# An antibody Fv against a flavin reductase

## The starting interface

The starting design is an antibody Fv that sits across a helix and the C-terminal tail of its target, a flavin reductase from Micromonosporaceae.

Target sequence: MPVFPTVAHQPKGNAAVSMHVPVHPVWTCAACGRPWPCPSRQRQLLAEYTDARVSLLVFLSACFVQACADFGTTPAGVLYRRFLAWPHEMPIDPDR

Starting design: VH: EVQLQQSGAELVKPGASVKLSCTASGFTFTIVGMHWVKQRPEKGLEWIGRINIKHLRTKYDPKFQDKATITADTSSNTAYLQLSSLTSEDTAVYYCAGSLPLELMYWGQGTTLTVSS VL: DIQMTQSPASLSASVGETVTITCRASGNVKKWVAWYQQKQGKSPQLLVYNSDDLEDGVPSRFSGSGSGTQYSLKINSLQPEDFGSYYCQHYYNYPFTFGGGTKLEIK

This is the structural model for those sequences.
């Protein structure tokens, strides 16, 4: 199970692999500039948390709490949909 | 970077069976499922089915249910497509493709199967 | 099973033109549509997923759109390297059927 990121450690030797990490405090994707989690990152997270939906939601909840603090005035429902709702919207469970 | 390497071309007689292989290398943890896709000459793509890499569960298009068997060996990162009771209709290029999580992100080079008497 | 009806089956266009390829699903696939490009003699490559999300490295002249049962792939300012075949696919439920394909030829 991946652990929550605590410090922006730069992965070595994987520049050709996704660098879709959030730029704090604005929460844009460092690789593509879209709002994080961008579509590419969402696909990676689903793969990393295969058969671990609860752990994924725990990770995303930590991101959601930080984003609420960082954005301040954005309604929490908007941030909830951005950070926490998207895994539920998948048409099929890819693990089944 | 993920690469999918498929087995070489096959020339087989009607009624035989064949087992095609597809080996993943690179960052293979990004592959959620391995899919097989058929393309007959001058025809489009047909989805045959997929195997979930972690749990080895399979799904098939019903029209291939009695023709194709998809298996995998996770220790070698290899998926297989077995085709039985071959006929001329099975002559095609067969692709493996890795999904992330459902769309087909990574593609093998294709394996040409020729069924001829 | 949901069928994808792709049109046109073939298309000739000049460099610099804008072309649009469409897919109609026989049932609502709720944006779960991908587009693939297959150049002659090569394997398919993913261009667009989730109807309108561009795969990393794909030129911005490609764009997807659509909802419900109607989906489109648009190529602005066609380049010589864009000719080949294009396929839509849905992944809303099994089986993940493809459209019949569109062969794009350069005039």
């Amino acid at each position: 199970m991946p652990v929550f990121p605590t410090v922006a450690h730069q992965p070595k030797g994987n520049a050709a692999v996704s660098m879709h990490v959030p730029v704090h405090p604005v929460w844009t994707c460092a690789a593509c500039g879209r709002p994080w989690p961008c579509p590419s990152r969402q696909r990676q997270l689903l793969a990393e948390y295969t058969d671990a939906r609860v752990s994924l939601l725990v990770f995303l909840s930590a991101c959601f709490v930080q984003a609420c603090a960082d954005f301040g005035t954005t309604p929490a429902g908007v941030l909830y949909r951005r950070f926490l709702a998207w895994p539920h919207e998948m048409p099929i469970d890819p693990d089944r | 970077e993920v690469q999918l390497q498929q087995s070489g071309a096959e020339l087989v007689k009607p009624g035989a069976s064949v087992k095609l292989s597809c080996t993943a290398s690179g960052f293979t943890f990004t592959i959620v499922g391995m899919h097989w896709v058929k393309q007959r000459p001058e025809k489009g793509l047909e989805w045959i089915g997929r195997i979930n890499i972690k749990h080895l569960r399979t799904k098939y298009d019903p029209k291939f249910q009695d023709k194709a068997t998809i298996t995998a060996d996770t220790s070698s990162n290899t998926a297989y497509l077995q085709l039985s009771s071959l006929t001329s209709e099975d002559t095609a290029v067969y692709y493996c493709a890795g999904s992330l999580p459902l769309e087909l992100m990574y593609w093998g080079q294709g394996t040409t199967l020729t069924v001829s008497s | 099973d949901i069928q994808m009806t792709q049109s046109p089956a073939s298309l000739s266009a000049s460099v610099g033109e804008t072309v649009t390829i469409t897919c109609r699903a026989s049932g609502n696939v709720k944006k779960w549509v991908a587009w693939y490009q297959q150049k002659q003699g090569k394997s398919p490559q993913l261009l667009v997923y989730n109807s309108d999300d561009l795969e990393d490295g794909v030129p911005s002249r490609f764009s997807g759109s659509g909802s419900g049962t109607q989906y489109s792939l648009k190529i602005n300012s066609l380049q010589p390297e864009d000719f080949g075949s294009y396929y839509c696919q849905h992944y809303y439920n099994y089986p993940f059927t493809f459209g019949g394909g569109t062969k794009l030829e350069i005039k």

Every structure and binding outcome here comes from prediction, not measurement. Numbering runs sequentially along each chain.

Heavy-chain CDR-H3 and the region around light-chain CDR-L2 meet the target helix near Arg43. CDR-H2 lies along the end of the target's tail, while CDR-L1 and CDR-L3 cover the preceding stretch, target Glu89 to Ile92. Each candidate is made from, and compared with, the best design so far, called the incumbent.

## The helix and its surroundings

Heavy-chain Pro101 rests against target Arg43, Leu46 and Pro94; light-chain Tyr49 touches target Pro39 and Arg43 and hydrogen-bonds to the Ser40 backbone. What is the expected effect of heavy-chain Pro101→Arg / light-chain Tyr49→Ala?

Binding is expected to diminish greatly. No reliable pose emerges. Placing a positive charge near target Arg43 and removing an aromatic ring are both plausible causes.

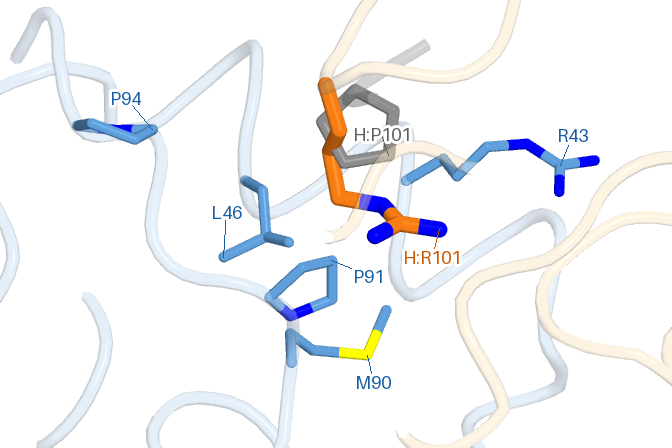
Heavy-chain Pro101→Arg near target Arg43, Leu46 and Pro94, with the old side chain gray, the new one orange and target residues blue. Here and below, any dashes link polar atoms that lie close in one sampled model; the discussion ignores those that don't recur across predictions.

Heavy-chain Lys54 contacts target Thr50 and Asp51, heavy-chain Leu100 touches target Arg43, and light-chain Asp53 pairs with target Arg34. Is heavy-chain Lys54→Tyr / heavy-chain Leu100→Phe / light-chain Asp53→Ile likely to hurt the interaction?

No, predicted binding stays about the same. The tyrosine only grazes target Thr50, the phenylalanine spans Arg43 and Ala47, and the isoleucine keeps a contact with Pro39 but cannot pair with Arg34. New salt bridges to target Asp95 in the shifted pose may offset the losses.

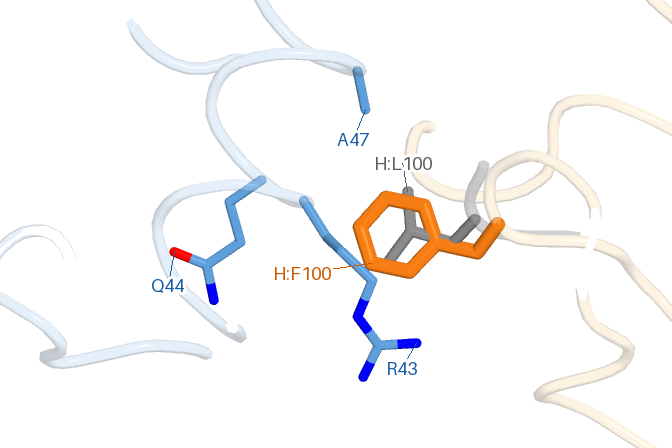
Heavy-chain Leu100→Phe near target Arg43, Gln44 and Ala47.

Heavy-chain Val32 touches target Ala47 and Pro94, while heavy-chain Pro101 meets target Arg43, Leu46 and Pro94. Is binding up, down or flat after heavy-chain Val32→Pro / Pro101→Val?

Up, by prediction, and this becomes the incumbent. The new proline keeps target Ala47, and the valine lies against Arg43 and Pro91. The pose shifts, pairing heavy-chain Arg50 with target Asp93 as some hydrogen bonds to the tail's backbone disappear. This reseating may explain the gain, which cannot be assigned to either mutation alone.

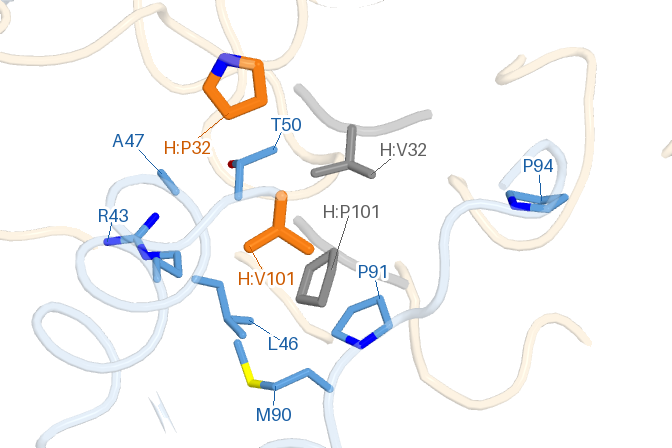
Heavy-chain Val32→Pro / Pro101→Val near target Arg43, Ala47, Pro91 and Pro94.

Light-chain Tyr49 now hydrogen-bonds to target Arg43 while covering Pro39, and light-chain Asp56 hydrogen-bonds to target His20 and Ser40. What does light-chain Tyr49→Glu / Asp56→Arg do to binding?

It sharply weakens predicted binding. The pose is too uncertain to read contacts from. The loss of the ring, of the aspartate's hydrogen-bond acceptors, or of both may be responsible.

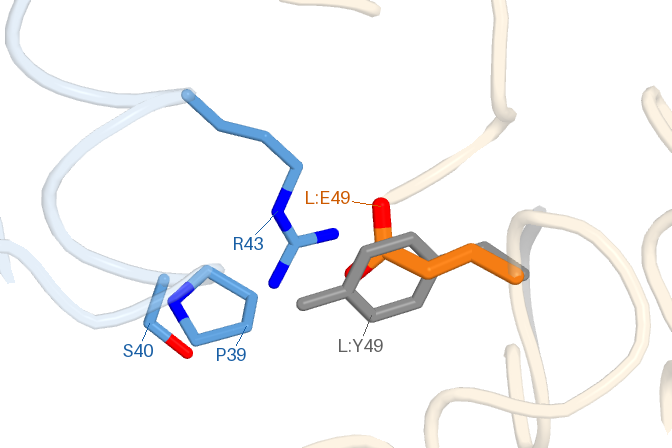
Light-chain Tyr49→Glu, laid onto the earlier design's pose, near target Pro39, Ser40 and Arg43.

Light-chain Trp32 lies against target Met90 and Pro91. Would light-chain Trp32→Met be worth keeping?

Not especially; modelled binding barely changes. Methionine just brushes target Pro91 and Ile92. The shifted pose loses the salt bridge to target Arg34 but gains one to Asp95, perhaps balancing the missing ring contacts.

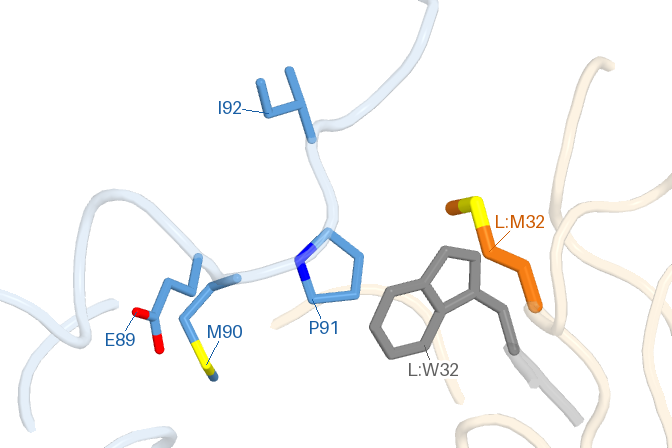
Light-chain Trp32→Met near target Met90, Pro91 and Ile92.

Heavy-chain Tyr106 has no stable contact, light-chain Tyr49 holds target Pro39 and Arg43, and light-chain Tyr92 grazes target Pro94. Following heavy-chain Tyr106→Phe / light-chain Tyr49→Phe / light-chain Tyr92→Glu, how does the candidate compare with the incumbent?

It is predicted to bind comparably. Light-chain Phe49 keeps the packing without the hydrogen bond, and the other new residues remain peripheral. This suggests that the ring matters more than its hydroxyl.

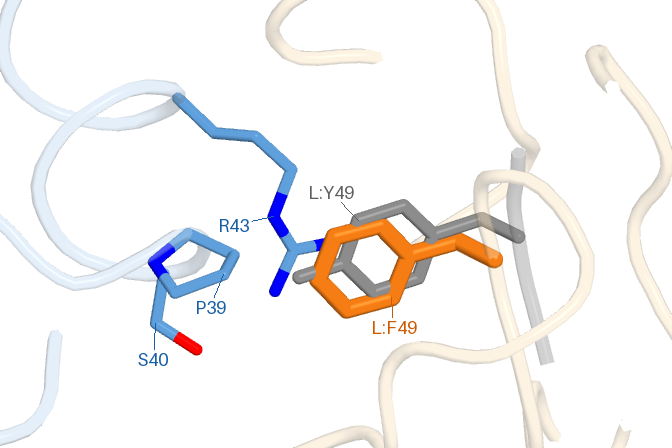
Light-chain Tyr49→Phe near target Pro39, Ser40 and Arg43.

## Around target Arg43

Light-chain Glu55 forms a salt bridge with target Arg43. What effect should we expect from light-chain Glu55→Tyr?

It is expected to diminish binding. Tyrosine finds no lasting contact. Losing the charge pair is the likely cause, and a new salt bridge from heavy-chain Lys59 to target Asp95 apparently cannot make up for it.

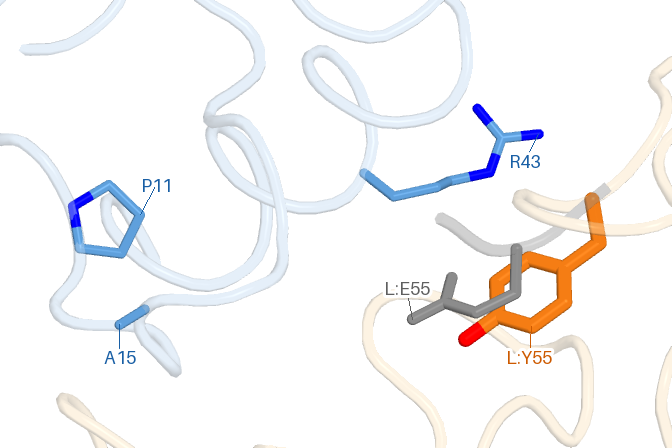
Light-chain Glu55→Tyr near target Pro11, Ala15 and Arg43.

Heavy-chain Met105 leans on target Arg43. Is heavy-chain Met105→Asp likely to hurt the interaction?

No, it is predicted to help, and the candidate becomes the incumbent. Aspartate forms a salt bridge with target Arg43, joining heavy-chain Glu103 and light-chain Glu55. Since the mutation comes alone, it is good evidence that a complementary charge suits this position better than nonpolar packing.

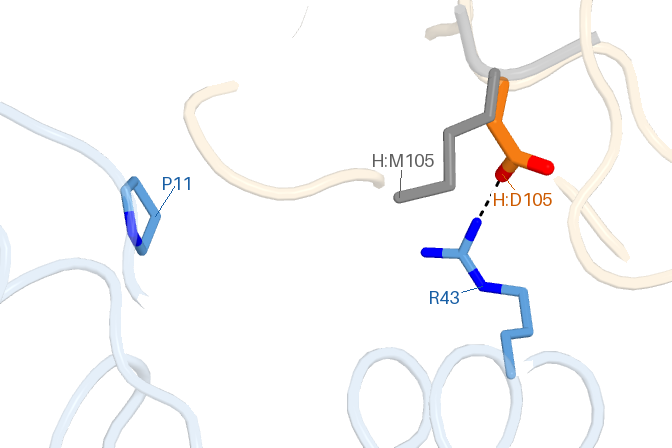
Heavy-chain Met105→Asp near target Pro11 and Arg43.

Heavy-chain Val101 now touches target Arg43, Leu46 and Pro91, and heavy-chain Asp105 pairs with that arginine. Does heavy-chain Val101→Leu / Asp105→Tyr leave binding up, down or flat?

Far down, as computed. Leucine keeps valine's partners, but tyrosine merely rests against target Arg43, and light-chain Tyr49 loses its hydrogen bond there. The missing salt bridge probably contributes, though leucine's extra bulk may also matter.

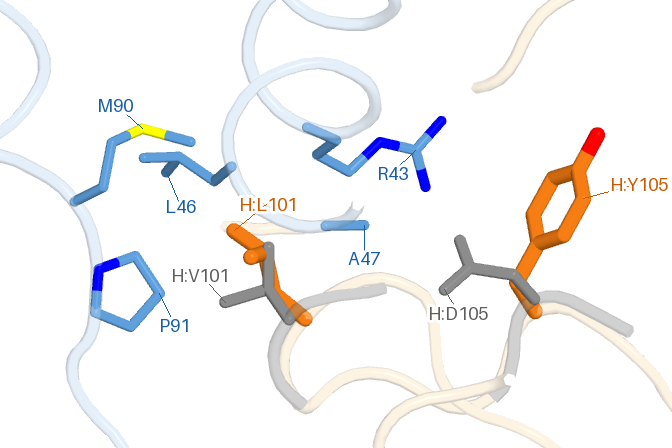
Heavy-chain Val101→Leu / Asp105→Tyr near target Arg43, Leu46 and Pro91.

## The target's tail and nearby loops

Heavy-chain Gly33 makes no consistent contact. What does heavy-chain Gly33→Gln do to binding?

Nothing notable; predicted binding holds steady. Glutamine reaches target Asp93 with a hydrogen bond, whose benefit may be spent on displacing water and ordering a flexible side chain.

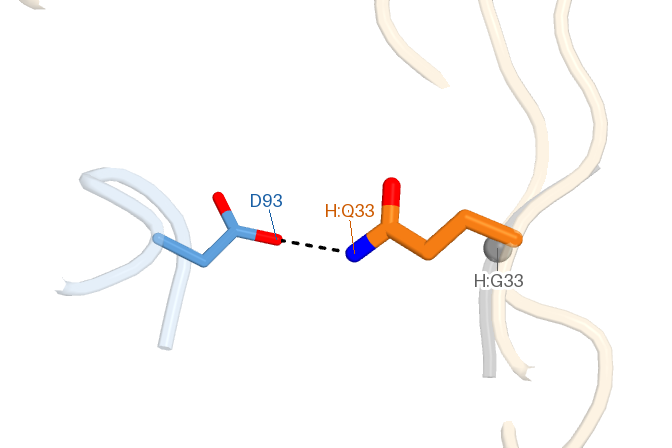
Heavy-chain Gly33→Gln near target Asp93.

Heavy-chain Asn52 and light-chain Val29 have no stable contacts in the incumbent, and light-chain Asn93 skims target Pro94. Would heavy-chain Asn52→Arg / light-chain Val29→Ile / light-chain Asn93→Asp be worth keeping?

Yes, predicted binding improves, and all three mutations pass into the new incumbent. In a shifted pose, heavy-chain Arg52 forms a salt bridge with target Asp93 and hydrogen-bonds to the Asp95 backbone. The light-chain replacements gain no contacts. A long, positive side chain facing the acidic tail is the likeliest explanation, but no candidate isolates it.

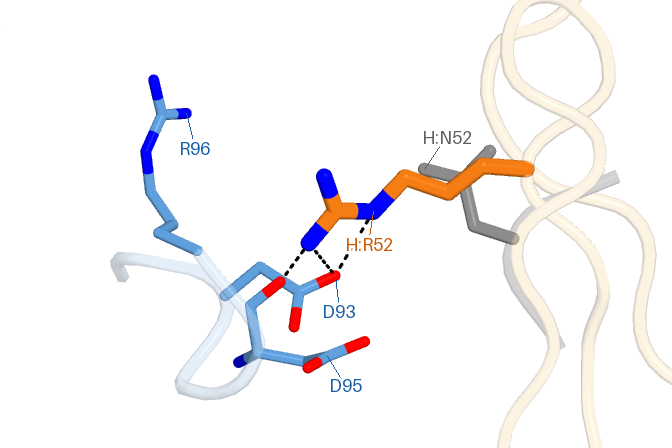
Heavy-chain Asn52→Arg near target Asp93, Asp95 and Arg96.

Heavy-chain Ser99 has no regular partner on the target. Following heavy-chain Ser99→Thr, how does binding compare with the incumbent's?

It is comparable in the model. Threonine has no partner either, so its extra methyl group probably goes unnoticed at the interface.

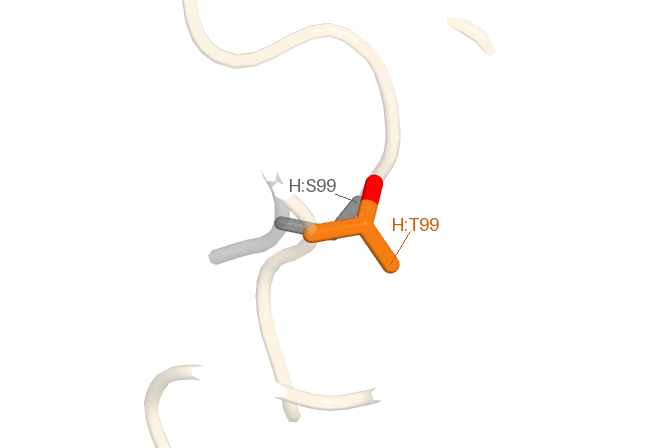
Heavy-chain Ser99→Thr, with no target residue close enough to draw.

Heavy-chain Leu102 sits against target Pro91 and Asp93, while heavy-chain Thr28 and Tyr106 lack stable contacts. What is the expected effect of heavy-chain Thr28→Leu / Leu102→Trp / Tyr106→Leu?

Binding is expected to fall steeply. Tryptophan spreads over target Pro91 to Pro94 and hydrogen-bonds to the Ile92 backbone, while neither new leucine engages. The pose moves, however, separating heavy-chain Phe29 from the target helix and breaking heavy-chain Arg50's salt bridge with target Asp93. The bulky ring may displace its neighbours, although the other mutations could also reshape the loops.

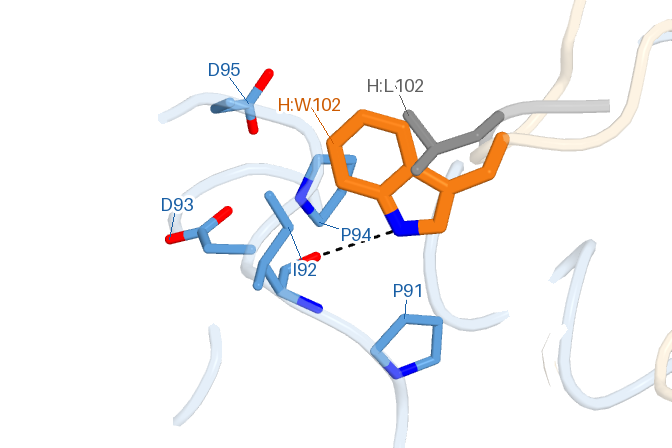
Heavy-chain Leu102→Trp near target Pro91 through Asp95.

Heavy-chain Arg57 pairs with target Asp95, and light-chain Val33 has no lasting contact. Is heavy-chain Arg57→Lys / light-chain Val33→Leu likely to hurt the interaction?

No, it is predicted to stay much the same. Lysine exchanges the salt bridge for a hydrogen bond to the target Arg96 backbone, perhaps a fair trade, and leucine remains uninvolved.

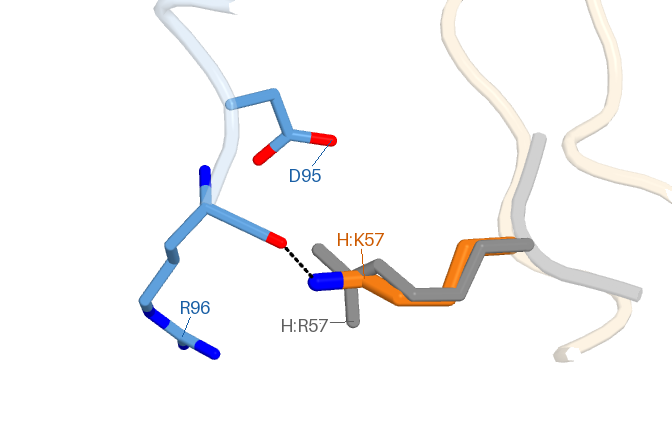
Heavy-chain Arg57→Lys near target Asp95 and Arg96.

The incumbent still has heavy-chain Arg57 paired with target Asp95. Is binding up, down or flat after heavy-chain Arg57→Lys alone?

Flat, according to the prediction. The pose shifts and lysine only brushes target Arg96. With so little replacing it, this particular salt bridge seems dispensable, possibly because other positive residues line the tail.

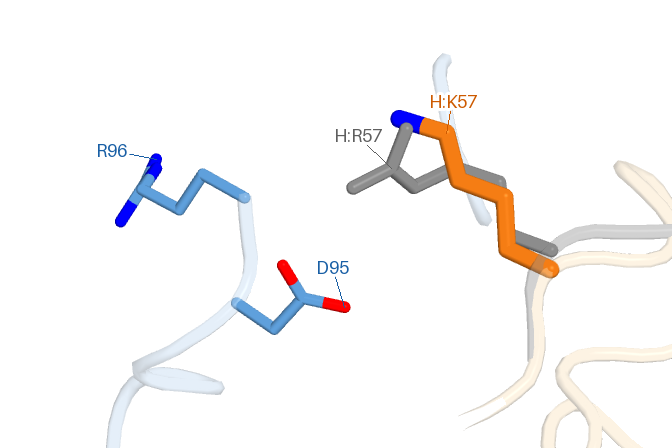
Heavy-chain Arg57→Lys beside target Asp95 and Arg96.

## The light-chain framework and heavy-chain loops

Light-chain Tyr49, a framework residue, covers target Pro39 and Arg43 and hydrogen-bonds to both Arg43 and the Ser40 backbone. What does light-chain Tyr49→Arg do to binding?

It weakens predicted binding. The new arginine lies against target Arg43, bringing like charges together. As the pose shifts, light-chain Glu55 loses its salt bridge and light-chain Asp56 its hydrogen bond to target His20. Repulsion probably compounds the loss of the aromatic surface.

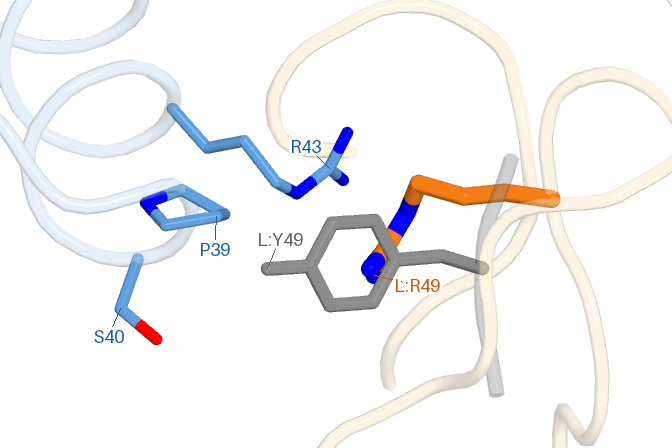
Light-chain Tyr49→Arg near target Pro39, Ser40 and Arg43.

Heavy-chain Ile53 and Leu56 make no consistent contacts, unlike heavy-chain Arg57 with its bridge to target Asp95. Would heavy-chain Ile53→Leu / Leu56→Gly / Arg57→Lys be worth keeping?

Not particularly; computed binding hardly moves. Here lysine keeps the salt bridge and adds a hydrogen bond to the target Arg96 backbone, while the other positions stay unengaged. Either positive side chain seems adequate.

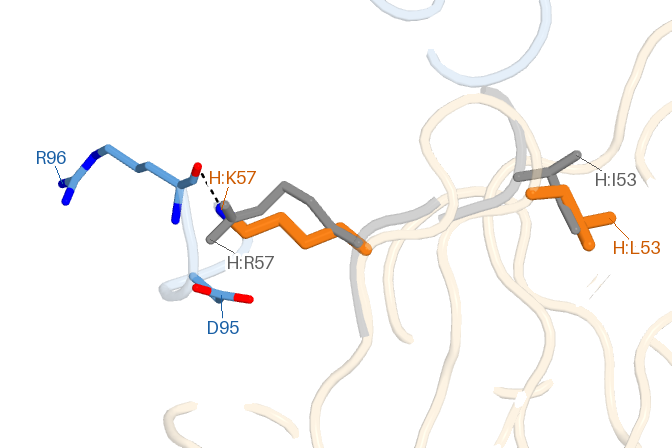
Heavy-chain Ile53→Leu / Arg57→Lys with target Asp95 and Arg96.

Heavy-chain Gly33 still lacks a stable contact. Following heavy-chain Gly33→Gln, now with heavy-chain Arg52 present, how does the candidate compare with the incumbent?

It is expected to bind comparably. Glutamine again hydrogen-bonds to target Asp93, suggesting that a neutral donor here adds little in either background.

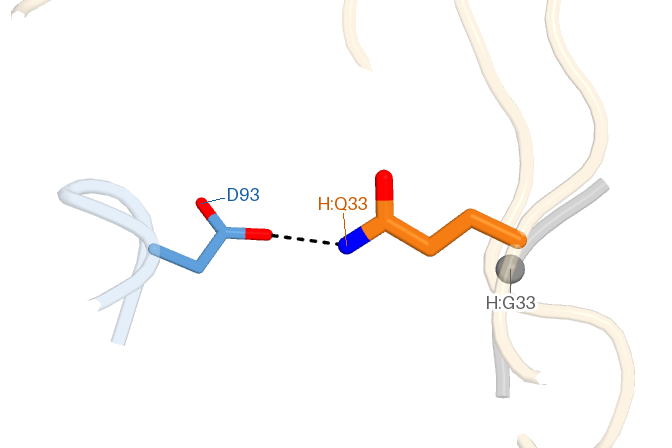
Heavy-chain Gly33→Gln beside target Asp93.

## The whole interface

The best design carries heavy-chain Val32→Pro / Asn52→Arg / Pro101→Val / Met105→Asp and light-chain Val29→Ile / Asn93→Asp. It is predicted to bind far better than the start, with a confidently modelled interface.

Final design: VH: EVQLQQSGAELVKPGASVKLSCTASGFTFTIPGMHWVKQRPEKGLEWIGRIRIKHLRTKYDPKFQDKATITADTSSNTAYLQLSSLTSEDTAVYYCAGSLVLELDYWGQGTTLTVSS VL: DIQMTQSPASLSASVGETVTITCRASGNIKKWVAWYQQKQGKSPQLLVYNSDDLEDGVPSRFSGSGSGTQYSLKINSLQPEDFGSYYCQHYYDYPFTFGGGTKLEIK

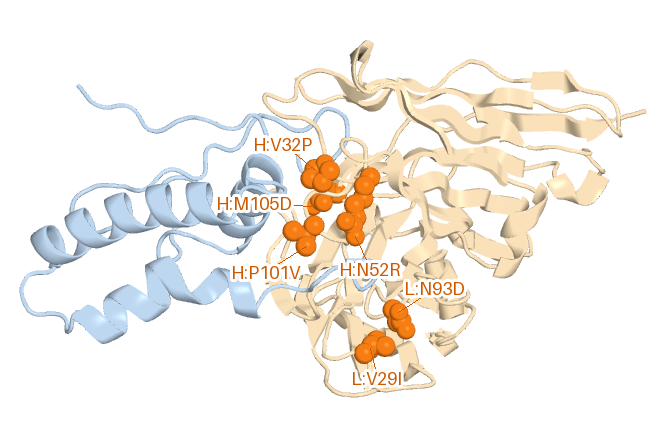
The final complex, with the target pale blue, the binder pale orange and side chains that differ from the start as orange spheres.

The predictions favor surrounding target Arg43 with acidic side chains: heavy-chain Glu103, heavy-chain Asp105 and light-chain Glu55, the latter two supported by single mutations. They also favor an aromatic ring, tyrosine or phenylalanine, at light-chain position 49. Moderately sized nonpolar residues, heavy-chain Leu100, Val101 and Leu102, span the helix and tail, with heavy-chain Phe29 and Pro32 against target Ala47.

At target Asp93 and Asp95, the predictions favor a positive CDR-H2 built around heavy-chain Arg50 and Arg52, with arginine or lysine acceptable at heavy-chain position 57.

They argue against removing the acids around target Arg43 or placing positive charge beside it. Larger side chains at heavy-chain positions 101 and 102 also deserve caution, though that evidence comes only from combined mutations. Added contacts do not by themselves improve predicted binding, so weigh each against what the rest of the interface gives up.